The target is a DUF3558 domain-containing protein from the bacterium *Lentzea guizhouensis*, and the binder is an antibody Fv with a heavy and a light chain. All structures and all changes in binding described here are computed; none has been measured.

Target sequence: MAALTACAGPPAAPAPTPTSTVTTTSPRIDVAHDLTDVDVCALLTAADVKGPFVRPPAPFAGPGTCEFRAPTGLRLGLVITQRSYDDAKPLVLNGSEQVIDGHSTWWATGSDGTMTHCDMVVALTADHVLEVRAEQYPMDVVRIGSQTRVQVQSVLSRLPRK

Starting binder, heavy then light chain: VH: EVQLVESGGGLVQPGGSLRLSCAASGYISFLYIMHWVRQAPGKGLEWIGGIALGLGYSIFSPKFKGRFTISADTSKNTAYLQMNSLRAEDTAVYYCARNYGFFAMGYWGQGTLVTVSS VL: DIQMTQSPSSLSASVGDRVTITCRASSSDSDDDDHWYQQKPGKAPKLLIYSDTYLHSGVPSRFSGSRSGTDFTLTISSLQPEDFATYYCQQDSPYFTFGQGTKVEIK

Here is the predicted structure of the unmutated complex.
């Protein structure tokens, strides 16, 4: 008759102690940025898109927008808009949460069979977000998400701090 | 799977007014420009103007400035074309279109006919 | 006002022909992109080529776009029955001006 001799192997890590504190739904915003007088066309350099730029960065949809074009077939649009993170999230269909350099980010990728895209909404303040769209032609489903993340890191590093 | 549906077309007398609506479904980008483009019978496409829905910025072809206005209700994903002081030469199919990527008009409605006639 | 002049205004061609349509932007800087649309009678336009050279989703590879300065070209390498339509070029900024159209008809 054999008894189980190792049935009490090391316990799984202890269950986390329940916390009774109320958890807020506010987005994570680790760095307070000063968004007055920001020129979004200055937030990325040719090096950030593995340039040179195909043409000078310029608005695509009026003041406060900027499109960047790289010789790799990347096109990237930036804007800072006055809306809360939660109000902006529905603009990115089928998104997922991530955090980029301490900022809550809602993002998705997609493809139409010839071009891939990445959309991001990045929380900047309680009532402002960075909105990002990257398009890559020809398709690059493997890299577009990680490339866009790096470009957002560059943008965040260049935004003025309070 | 963006779909655009125009409405509000019809028969109107010279000097009258009409408001056209363009409702978008499947809309997933905050930076979209909604355009109004018309086509008179047997004629080519003519850009009227556009509005950046998220920013409220609008621009017009110089030909239409003053008589037509463009507005939007972003909560309804809808753009409007207000047409005043209508003339017989304003008779056309009016399309709404939305950009694909940043500039090209990649999504089009089916059009709505406006006929200006006594 | 920017004008886009298309040439020719119409052409007749046979299935299998190579077709070339040209647009020229008036006095405009060559920095602005050109886009190409196909329209069949009673239908809305469809985007074919965006930003001079990129094929829109689902557009067959027989379509191509190119530019030289302010001259923009749409080419159909081997015309098919479904390609008989009117084609428009369009410059996107600041006024999104359309060319007058080129009707491609069966010979």
């Amino acid at each position: 008759m054999a008894a189980l001799t190792a049935c009490a192997g090391p316990p799984a890590a202890p269950a986390p102690t329940p916390t009774s504190t109320v958890t807020t739904t506010s987005p994570r915003i680790d760095v307070a940025h000063d968004l007055t007088d920001v020129d979004v066309c200055a937030l990325l350099t040719a090096a950030d898109v593995k340039g040179p730029f195909v043409r000078p960065p310029a608005p695509f949809a009026g003041p406060g927008t900027c499109e960047f074009r790289a010789p790799t077939g990347l096109r990237l649009g930036l804007v800072i808009t006055q809306r809360s993170y939660d109000d902006a999230k529905p603009l990115v269909l089928n998104g997922s949460e991530q955090v980029i350099d301490g900022h809550s980010t809602w993002w998705a990728t997609g493809s139409d069979g010839t071009m891939t895209h990445c959309d991001m909404v990045v929380a900047l303040t309680a009532d402002h977000v960075l909105e990002v769209r990257a398009e890559q032609y020809p398709m690059d489903v493997v890299r577009i998400g990680s490339q866009t993340r790096v470009q957002v890191q560059s943008v965040l590093s260049r935004l003025p701090r309070k | 799977e963006v779909q655009l549906v125009e409405s509000g077309g019809g028969l109107v007398q010279p000097g009258g007014s009409l408001r056209l609506s363009c409702a978008a479904s499947g809309y997933i980008s905050f930076l979209y420009i909604m355009h109004w483009v018309r086509q008179a019978p047997g004629k080519g496409l003519e850009w009227i103007g556009g509005i950046a829905l998220g920013l409220g910025y609008s621009i017009f072809s110089p030909k239409f400035k003053g008589r037509f206005t463009i507005s939007a209700d972003t909560s309804k994903n809808t753009a409007y074309l207000q047409m005043n002081s209508l003339r017989a030469e304003d008779t056309a199919v009016y399309y709404c279109a939305r950009n694909y990527g940043f500039f090209a008009m990649g999504y089009w409605g089916q059009g709505t006919l406006v006929t200006v006639s006594s | 006002d920017i004008q886009m002049t298309q040439s020719p205004s119409s052409l007749s061609a046979s299935v299998g022909d190579r077709v070339t349509i040209t647009c020229r932007a008036s006095s405009s800087d060559s920095d602005d992109d050109d886009h190409w649309y196909q329209q069949k009678p009673g239908k809305a336009p469809k985007l074919l080529i965006y930003s001079d050279t990129y094929l829109h989703s689902g557009v067959p590879s027989r379509f191509s776009g190119s530019r030289s300065g302010t001259d923009f070209t749409l080419t159909i390498s081997s015309l098919q029955p479904e390609d008989f339509a009117t084609y428009y070029c369009q410059q996107d900024s600041p006024y999104f001006t359309f060319g007058q159209g080129t009707k491609v008809e069966i010979k």

Residues are numbered sequentially along each chain, not by an antibody numbering scheme.

The site lies mostly on target strands and the loops beside them. It mixes greasy residues (F60, L76, V79, L91, M115, V132) with charged ones: the arginines R55, R69, R75 and R133, and the acids D112, E131 and E135. In the starting model, the heavy chain supplies mainly aromatic and aliphatic side chains. F102 covers the widest area, from F60 across to E135, while F30 lies against V79, E131 and V132. The light chain is more polar, with D33 paired to R69 and R75.

## Design 1: heavy F102A, light S57D

Heavy F102, in CDR-H3, packs against target F60, E67, R75, L76, G77, R133 and E135. Light S57, in CDR-L2, uses its side chain to hydrogen-bond the backbone of D112. Two changes are made to the binder: heavy F102A and light S57D. The predicted outcome for binding is a large decline, so the parent sequence stays as it is. The model finds no dependable pose, leaving no new contacts to read. Alanine removes nearly all of a large aromatic surface, and S57D sets a negative charge near the acidic D112; either could contribute.

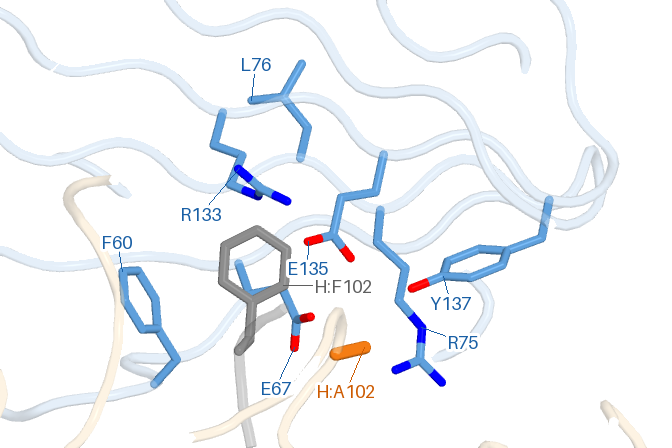
Heavy F102A near target residues F60, R75, L76, R133 and E135, with the old side chain in gray, the new one in orange and the target in blue. Each close-up shows one of several predicted models, with close polar atoms joined by dashes; a bond that most other predictions lack is treated as absent in the text.

## Design 2: heavy Y100F, heavy F103G, light D33L

Heavy Y100 hydrogen-bonds D112 and packs on M115, and its CDR-H3 neighbor F103 packs on F60. Light D33, in CDR-L1, forms salt bridges with R69 and R75. Predicted outcome of Y100F, F103G and D33L together: they stabilize the complex with the target, and all three are carried forward. F100 still packs on D112 and M115, G103 hardly meets the target, and L33 lies against the two arginines without pairing with them. Elsewhere, the backbone of heavy F102 gains a hydrogen bond to E135, light D32 pairs with R55, and light D92 pairs with R75. These new polar contacts may outweigh those lost, but the three changes cannot be separated.

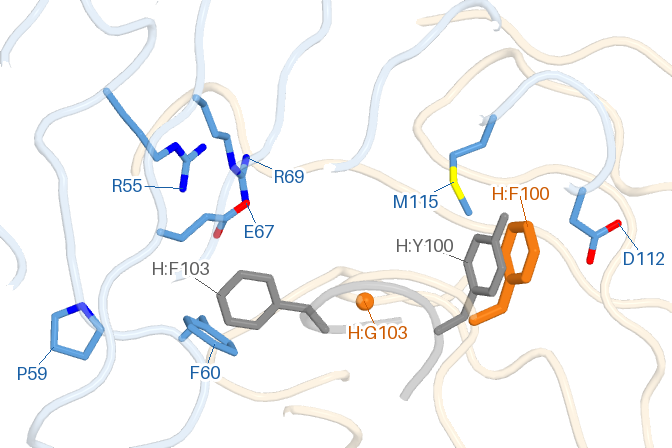
Heavy Y100F and F103G near target residues F60, D112 and M115.

## Design 3: heavy S29E, heavy F102Y, light D31Y

Heavy S29, in CDR-H1, sits lightly near L91 and D119. Heavy F102 keeps its broad packing and its backbone bond to E135. Light D31 packs on V54, and its backbone hydrogen-bonds R69. For S29E, F102Y and D31Y, predicted binding to the target is far lower, and the parent sequence is retained. No reliable pose emerges, so the contacts cannot show why. One possibility is that tyrosine's added hydroxyl fits poorly in the largely greasy surroundings of F102, though the other two changes may matter as much.

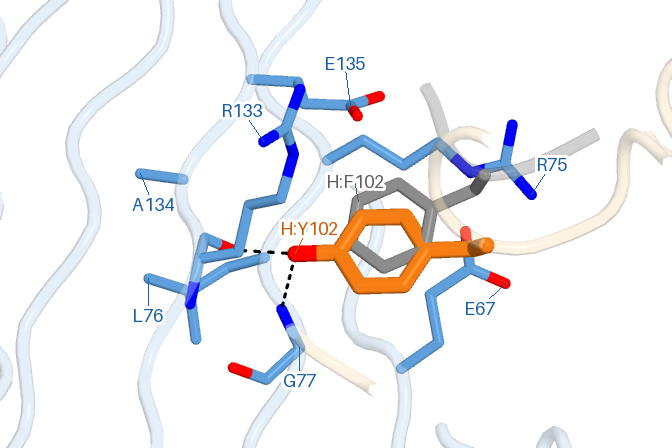
Heavy F102Y near target residues R75, L76, G77, R133 and E135.

## Design 4: heavy Y27F, heavy G54S, light D29L

Heavy Y27, in CDR-H1, packs on L93. Heavy G54, in CDR-H2, hydrogen-bonds R83 through its backbone, and light D29 lies loosely near R55. With the parent sequence as the baseline, Y27F, G54S and D29L are predicted to keep affinity for the target at about the same level, and they are not carried forward. F27 and L29 have no lasting contact with the target, and S54 only grazes R83. The contacts lost are few and peripheral, which may be why the prediction hardly moves.

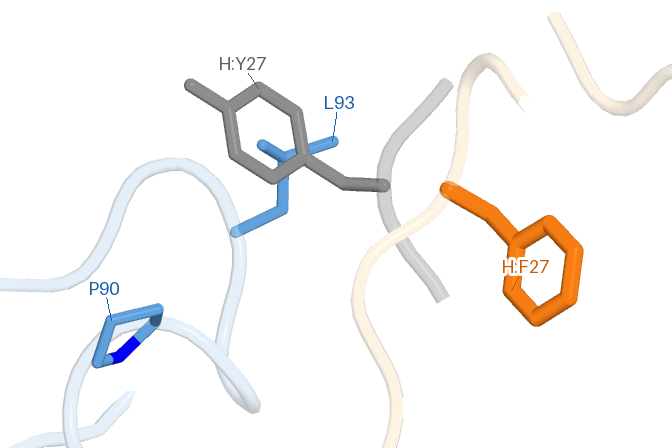
Heavy Y27F near target residues P90 and L93.

## Design 5: heavy S29F, heavy F30W, light D31F

Heavy S29 again has only light contact with L91 and D119. Its neighbor F30 packs on E131 and V132, and light D31 packs on V54 while its backbone bonds R69. As a result of S29F, F30W and D31F, predicted affinity decreases sharply, and the parent sequence stands. The new pose is too uncertain to interpret. All three side chains become larger, so crowding is a reasonable suspicion, but nothing here shows which change is responsible.

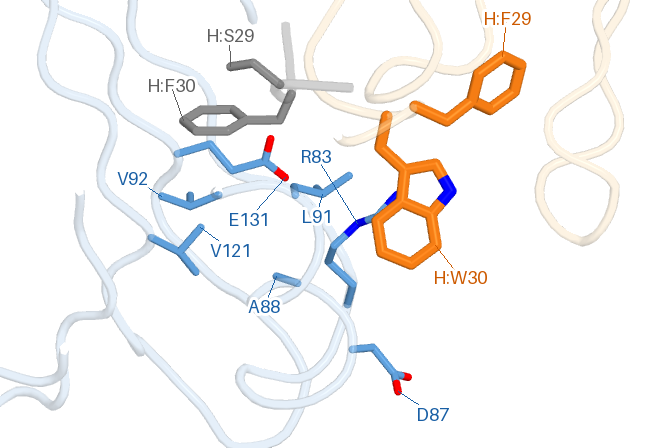
Heavy S29F and F30W near target residues L91 and E131, with the variant laid onto the earlier design's pose.

## Design 6: heavy F30L, heavy L55K, light Y54W

Heavy F30 packs on E131 and V132, heavy L55 in CDR-H2 packs on V79, and light Y54 in CDR-L2 packs on Y137. Three changes are made to the binder: F30L, L55K and Y54W. The predicted outcome for binding is a decline, and none is kept. L30 now packs on T81 instead, and K55 only brushes I80. W54 reaches T114 and P138 as well as Y137, and heavy S29 gains a hydrogen bond to E131. These gains do not make up the difference, perhaps because a charged lysine replaces a greasy contact with V79 and leucine lacks the aromatic ring of F30.

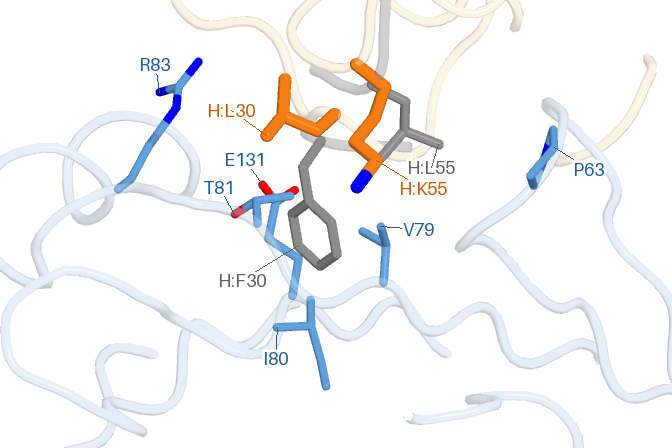
Heavy F30L and L55K near target residues V79, I80, T81 and E131, with the old binder laid onto the new pose.

## Design 7: heavy F30H, heavy A52L, heavy F102Q

Heavy F30 packs on E131 and V132, A52 in CDR-H2 lightly meets A61, and F102 holds its wide patch and its backbone bond to E135. Predicted outcome of F30H, A52L and F102Q: they strongly destabilize the complex with the target, so the parent sequence remains. The pose shifts. H30 packs on L91 and both packs on and hydrogen-bonds E131, while L52 gains packing on F60 and A61. Q102 keeps only the backbone bond to E135. Glutamine is polar and has no ring, so the loss of greasy packing at 102 is a likely contributor.

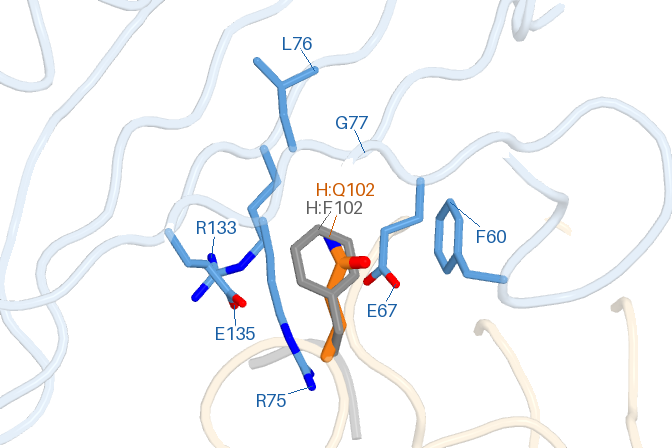
Heavy F102Q near target residues F60, R75, L76, G77, R133 and E135.

## Design 8: heavy I28V, heavy L31I, heavy F102A

Heavy I28 sits loosely near L91, L31 packs on F60 and R133, and F102 covers its usual patch. For I28V, L31I and F102A, predicted binding to the target is far lower, and the parent sequence is unchanged. Again there is no trustworthy pose. I28V and L31I swap one greasy side chain for another of similar kind, whereas F102A removes a whole ring, so F102A is the more likely cause, though not an isolated one.

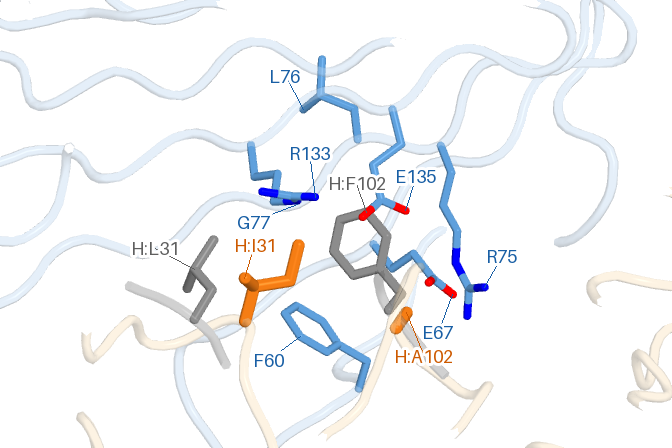
Heavy L31I and F102A near target residues F60, L76, G77, R133 and E135.

## Design 9: heavy F100M, heavy F102Y, light S57G

Heavy F100 packs on D112 and M115, F102 spans F60 to E135, and light S57 lightly meets D112 and G113. With the parent sequence as the baseline, F100M, F102Y and S57G are predicted to lower affinity for the target by a large margin, and they are dropped. M100 leaves D112 and M115 for a slight contact with E135. Y102 packs only on F60 and E67, and G57 touches nothing lasting. Both aromatic contacts in CDR-H3 are diminished, which plausibly accounts for much of the fall.

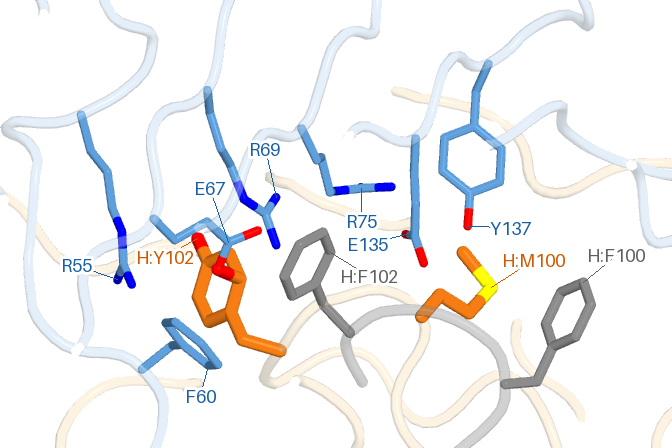
Heavy F100M and F102Y near target residues F60, E67, R75 and E135.

## Design 10: heavy L31I, heavy Y32D, light D92E

Heavy L31 packs on F60 and R133, while its neighbor Y32 has no steady contact with the target. Light D92, in CDR-L3, forms a salt bridge with R75. As a result of L31I, Y32D and D92E, predicted affinity increases, and all three join the parent sequence. I31 keeps both contacts, and D32 still makes none. E92 now pairs with R69 as well as R75. Glutamate has the same charge as aspartate on a longer side chain, so this added pairing may help, although heavy I33 and L55 lose their packing on A61 and V79.

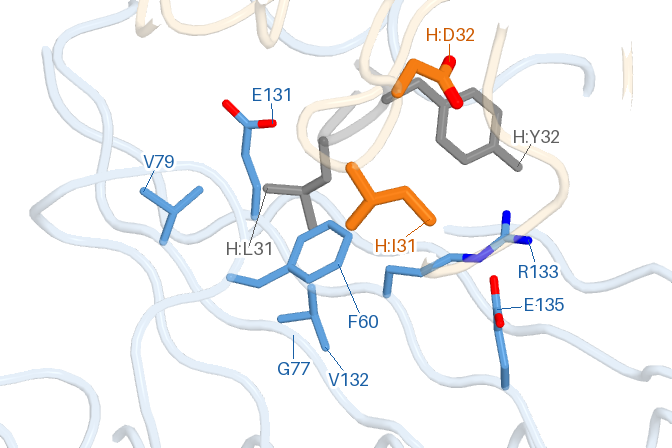
Heavy L31I and Y32D near target residues F60, G77, V132 and R133.

## Design 11: heavy N99G, heavy F100Y, light L33M

Heavy N99 sits loosely near F60, F100 packs on D112 and M115, and light L33 packs on R69 and R75. Three changes are made to the binder: N99G, F100Y and L33M. The predicted outcome for binding is a large decline, and the parent sequence is kept. Y100 hydrogen-bonds D112 and still packs on it, but loses M115. G99 has no steady contact, and M33 keeps only R69. The lost packing may contribute, but the contacts do not fully explain so large a fall.

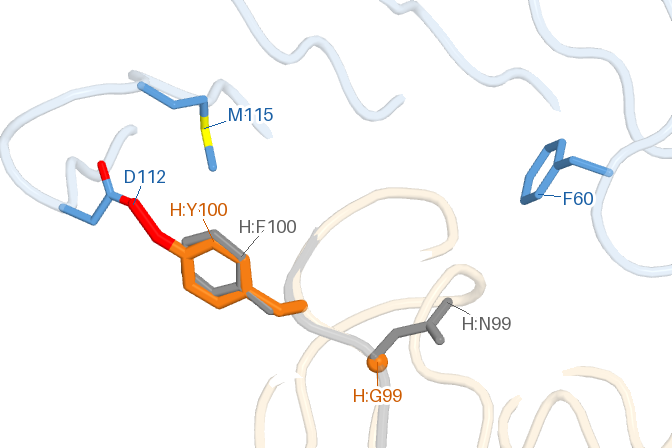
Heavy N99G and F100Y near target residues F60, D112 and M115.

## Design 12: heavy F30S, light Y50D

Heavy F30 now packs on G77, L78, V79, E131, V132 and R133. Light Y50, a framework residue, hydrogen-bonds T114 and the backbone of M115, and packs on M115. Predicted outcome of F30S and Y50D: they strongly destabilize the complex with the target, so neither is adopted. S30 hydrogen-bonds R83 and E131, and D50 turns to Y137. Small, polar serine cannot replace the aromatic packing of F30, a likely part of the loss, with Y50D perhaps adding to it.

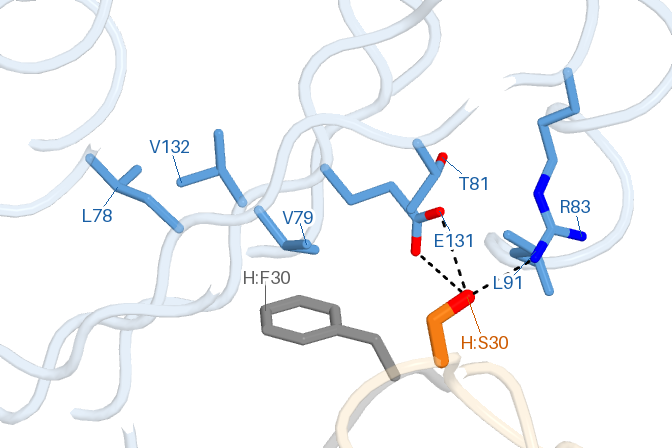
Heavy F30S near target residues V79, R83, E131 and V132.

## Design 13: heavy F30N, light Y50L, light E92D

Heavy F30 and light Y50 begin with the contacts just described, and light E92 pairs with R69 and R75. For F30N, Y50L and E92D, predicted binding to the target is far lower, and the parent sequence stands. N30 hydrogen-bonds R83 and E131 and packs on L91 and E131, but leaves the V79 and V132 surface. L50 packs on Y137 without hydrogen bonds. D92 retains both salt bridges, so the likelier causes are the lost packing at 30 and lost polar contacts at 50.

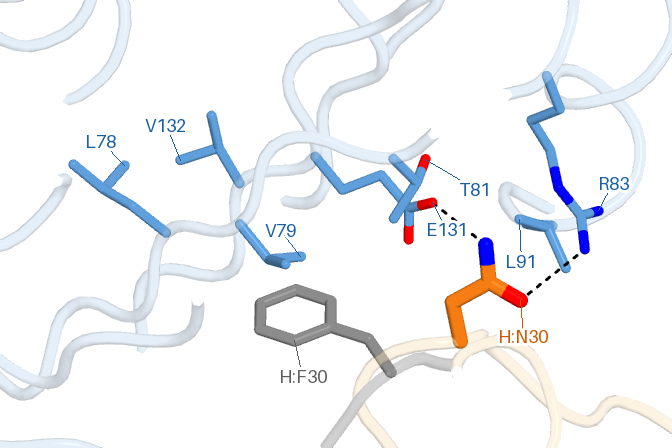
Heavy F30N near target residues V79, R83, L91, E131 and V132.

## Design 14: heavy Y57M, light D32F

Heavy Y57, in CDR-H2, packs on A61, G62 and P63. Light D32, in CDR-L1, forms a salt bridge with R69. With the parent sequence as the baseline, Y57M and D32F are predicted to lower affinity for the target, and they are not carried forward. M57 packs on the same three residues, whereas F32 has no steady contact. Phenylalanine carries no charge to pair with an arginine, so the lost salt bridge is the clearer explanation, though the two changes are not tested apart.

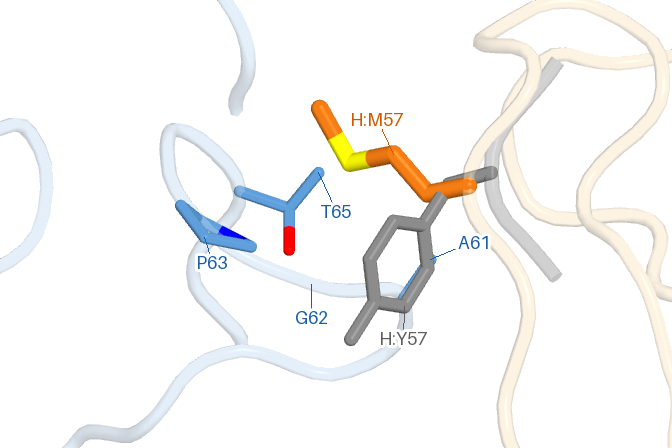
Heavy Y57M near target residues A61, G62 and P63.

## Design 15: light L33P, light S93D, light F96Y

Light L33 packs on R69 and R75, S93 in CDR-L3 lies loosely near R55, and F96 has no steady contact. As a result of L33P, S93D and F96Y, predicted affinity roughly holds, and the parent sequence is retained. P33 only skims the two arginines, D93 forms salt bridges with R55 and R69, and Y96 lightly meets F60. The new charge pairing may offset the packing lost at 33.

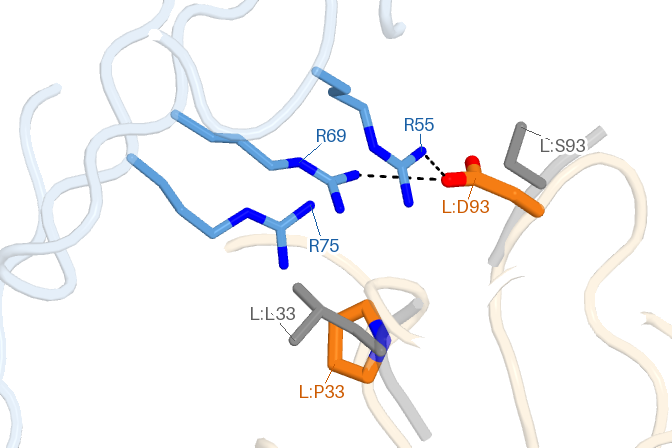
Light L33P and S93D near target residues R55, R69 and R75.

## Design 16: heavy G54L, heavy M105F

Neither heavy G54, in CDR-H2, nor M105, in CDR-H3, has a steady contact with the target. Two changes are made to the binder: G54L and M105F. The predicted outcome for binding is an improvement, and both are carried forward. L54 packs on L91, while F105 still makes no steady contact. Heavy Y27 also gains packing on V92, and light S57 a hydrogen bond to D112. Glycine has no side chain to offer, so leucine's greasy contact with L91 is a plausible source of the gain; M105F has no contact to explain any share.

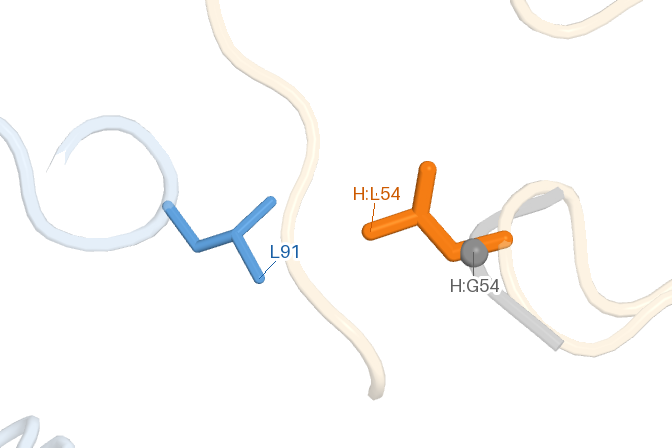
Heavy G54L near target residue L91.

## Design 17: heavy Y57V, heavy F102Y, light Y54V

Heavy Y57 packs on A61, G62 and P63, heavy F102 packs from F60 to E135 with its backbone bond to E135, and light Y54 packs on Y137. Predicted outcome of Y57V, F102Y and Y54V: they strongly destabilize the complex with the target, and the parent sequence stays. The pose shifts. V57 keeps only A61, Y102 hardly meets R75, and V54 has no steady contact. Heavy F100 also loses D112 and M115. Two smaller side chains replace aromatic ones, so lost packing is a likely cause, with no single change isolated.

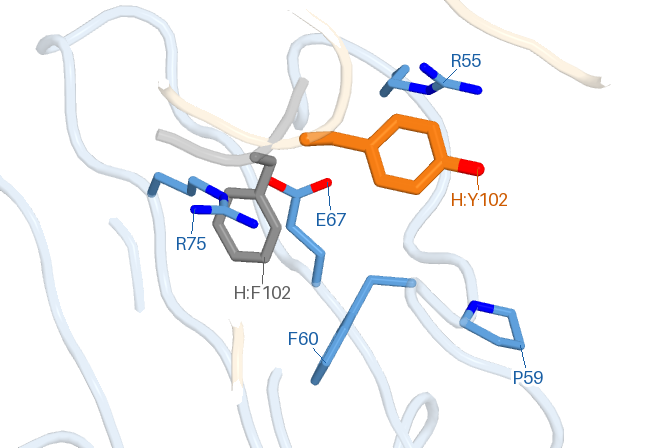
Heavy F102Y near target residues F60, E67 and R75, with the old binder laid onto the new pose.

## The final design

The overall best is the design that adds G54L and M105F. It carries heavy L31I, Y32D, G54L, Y100F, F103G and M105F, with light D33L and D92E, and its predicted binding is far stronger than the starting binder's.

Final binder, heavy then light chain: VH: EVQLVESGGGLVQPGGSLRLSCAASGYISFIDIMHWVRQAPGKGLEWIGGIALLLGYSIFSPKFKGRFTISADTSKNTAYLQMNSLRAEDTAVYYCARNFGFGAFGYWGQGTLVTVSS VL: DIQMTQSPSSLSASVGDRVTITCRASSSDSDDLDHWYQQKPGKAPKLLIYSDTYLHSGVPSRFSGSRSGTDFTLTISSLQPEDFATYYCQQESPYFTFGQGTKVEIK

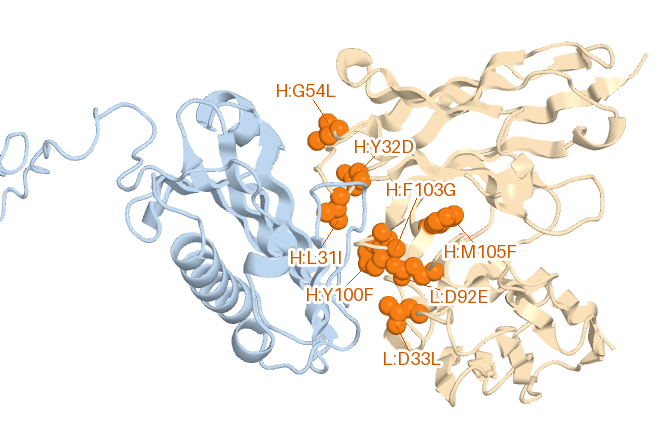
The whole final complex, with the target in pale blue, the binder in pale orange and the side chains that differ from the start as orange spheres.

## What this target wants from a binder

The predictions favor a greasy, aromatic heavy chain. Position 102 is the clearest case: alanine, glutamine and tyrosine all appear only in designs that fall far behind, though always beside other changes. Phenylalanine is the side chain to keep there, over F60, R75, L76 and G77. Position 30 also favors phenylalanine, against V79 and V132; leucine, tryptophan, histidine, serine and asparagine all come with losses, and new hydrogen bonds do not rescue the polar ones. At 100, phenylalanine on D112 and M115 is favored over methionine and, less certainly, tyrosine. Leucine at 54 suits L91, and an aromatic residue at 57 suits A61 to P63.

The light chain is favored when it offers acids to the arginines. D32 and E92 serve R55, R69 and R75, although aspartate at 92 can make the same pairs as glutamate. Position 33 need not be charged, since leucine there belongs to the best design. Tyrosines at 50 and 54 are worth keeping, for T114 and Y137 respectively.

What the predictions advise against is shrinking the central aromatics, making them polar, or giving up the light chain's charge pairs. Most changes were tried together, so these are well-supported leanings, not isolated effects.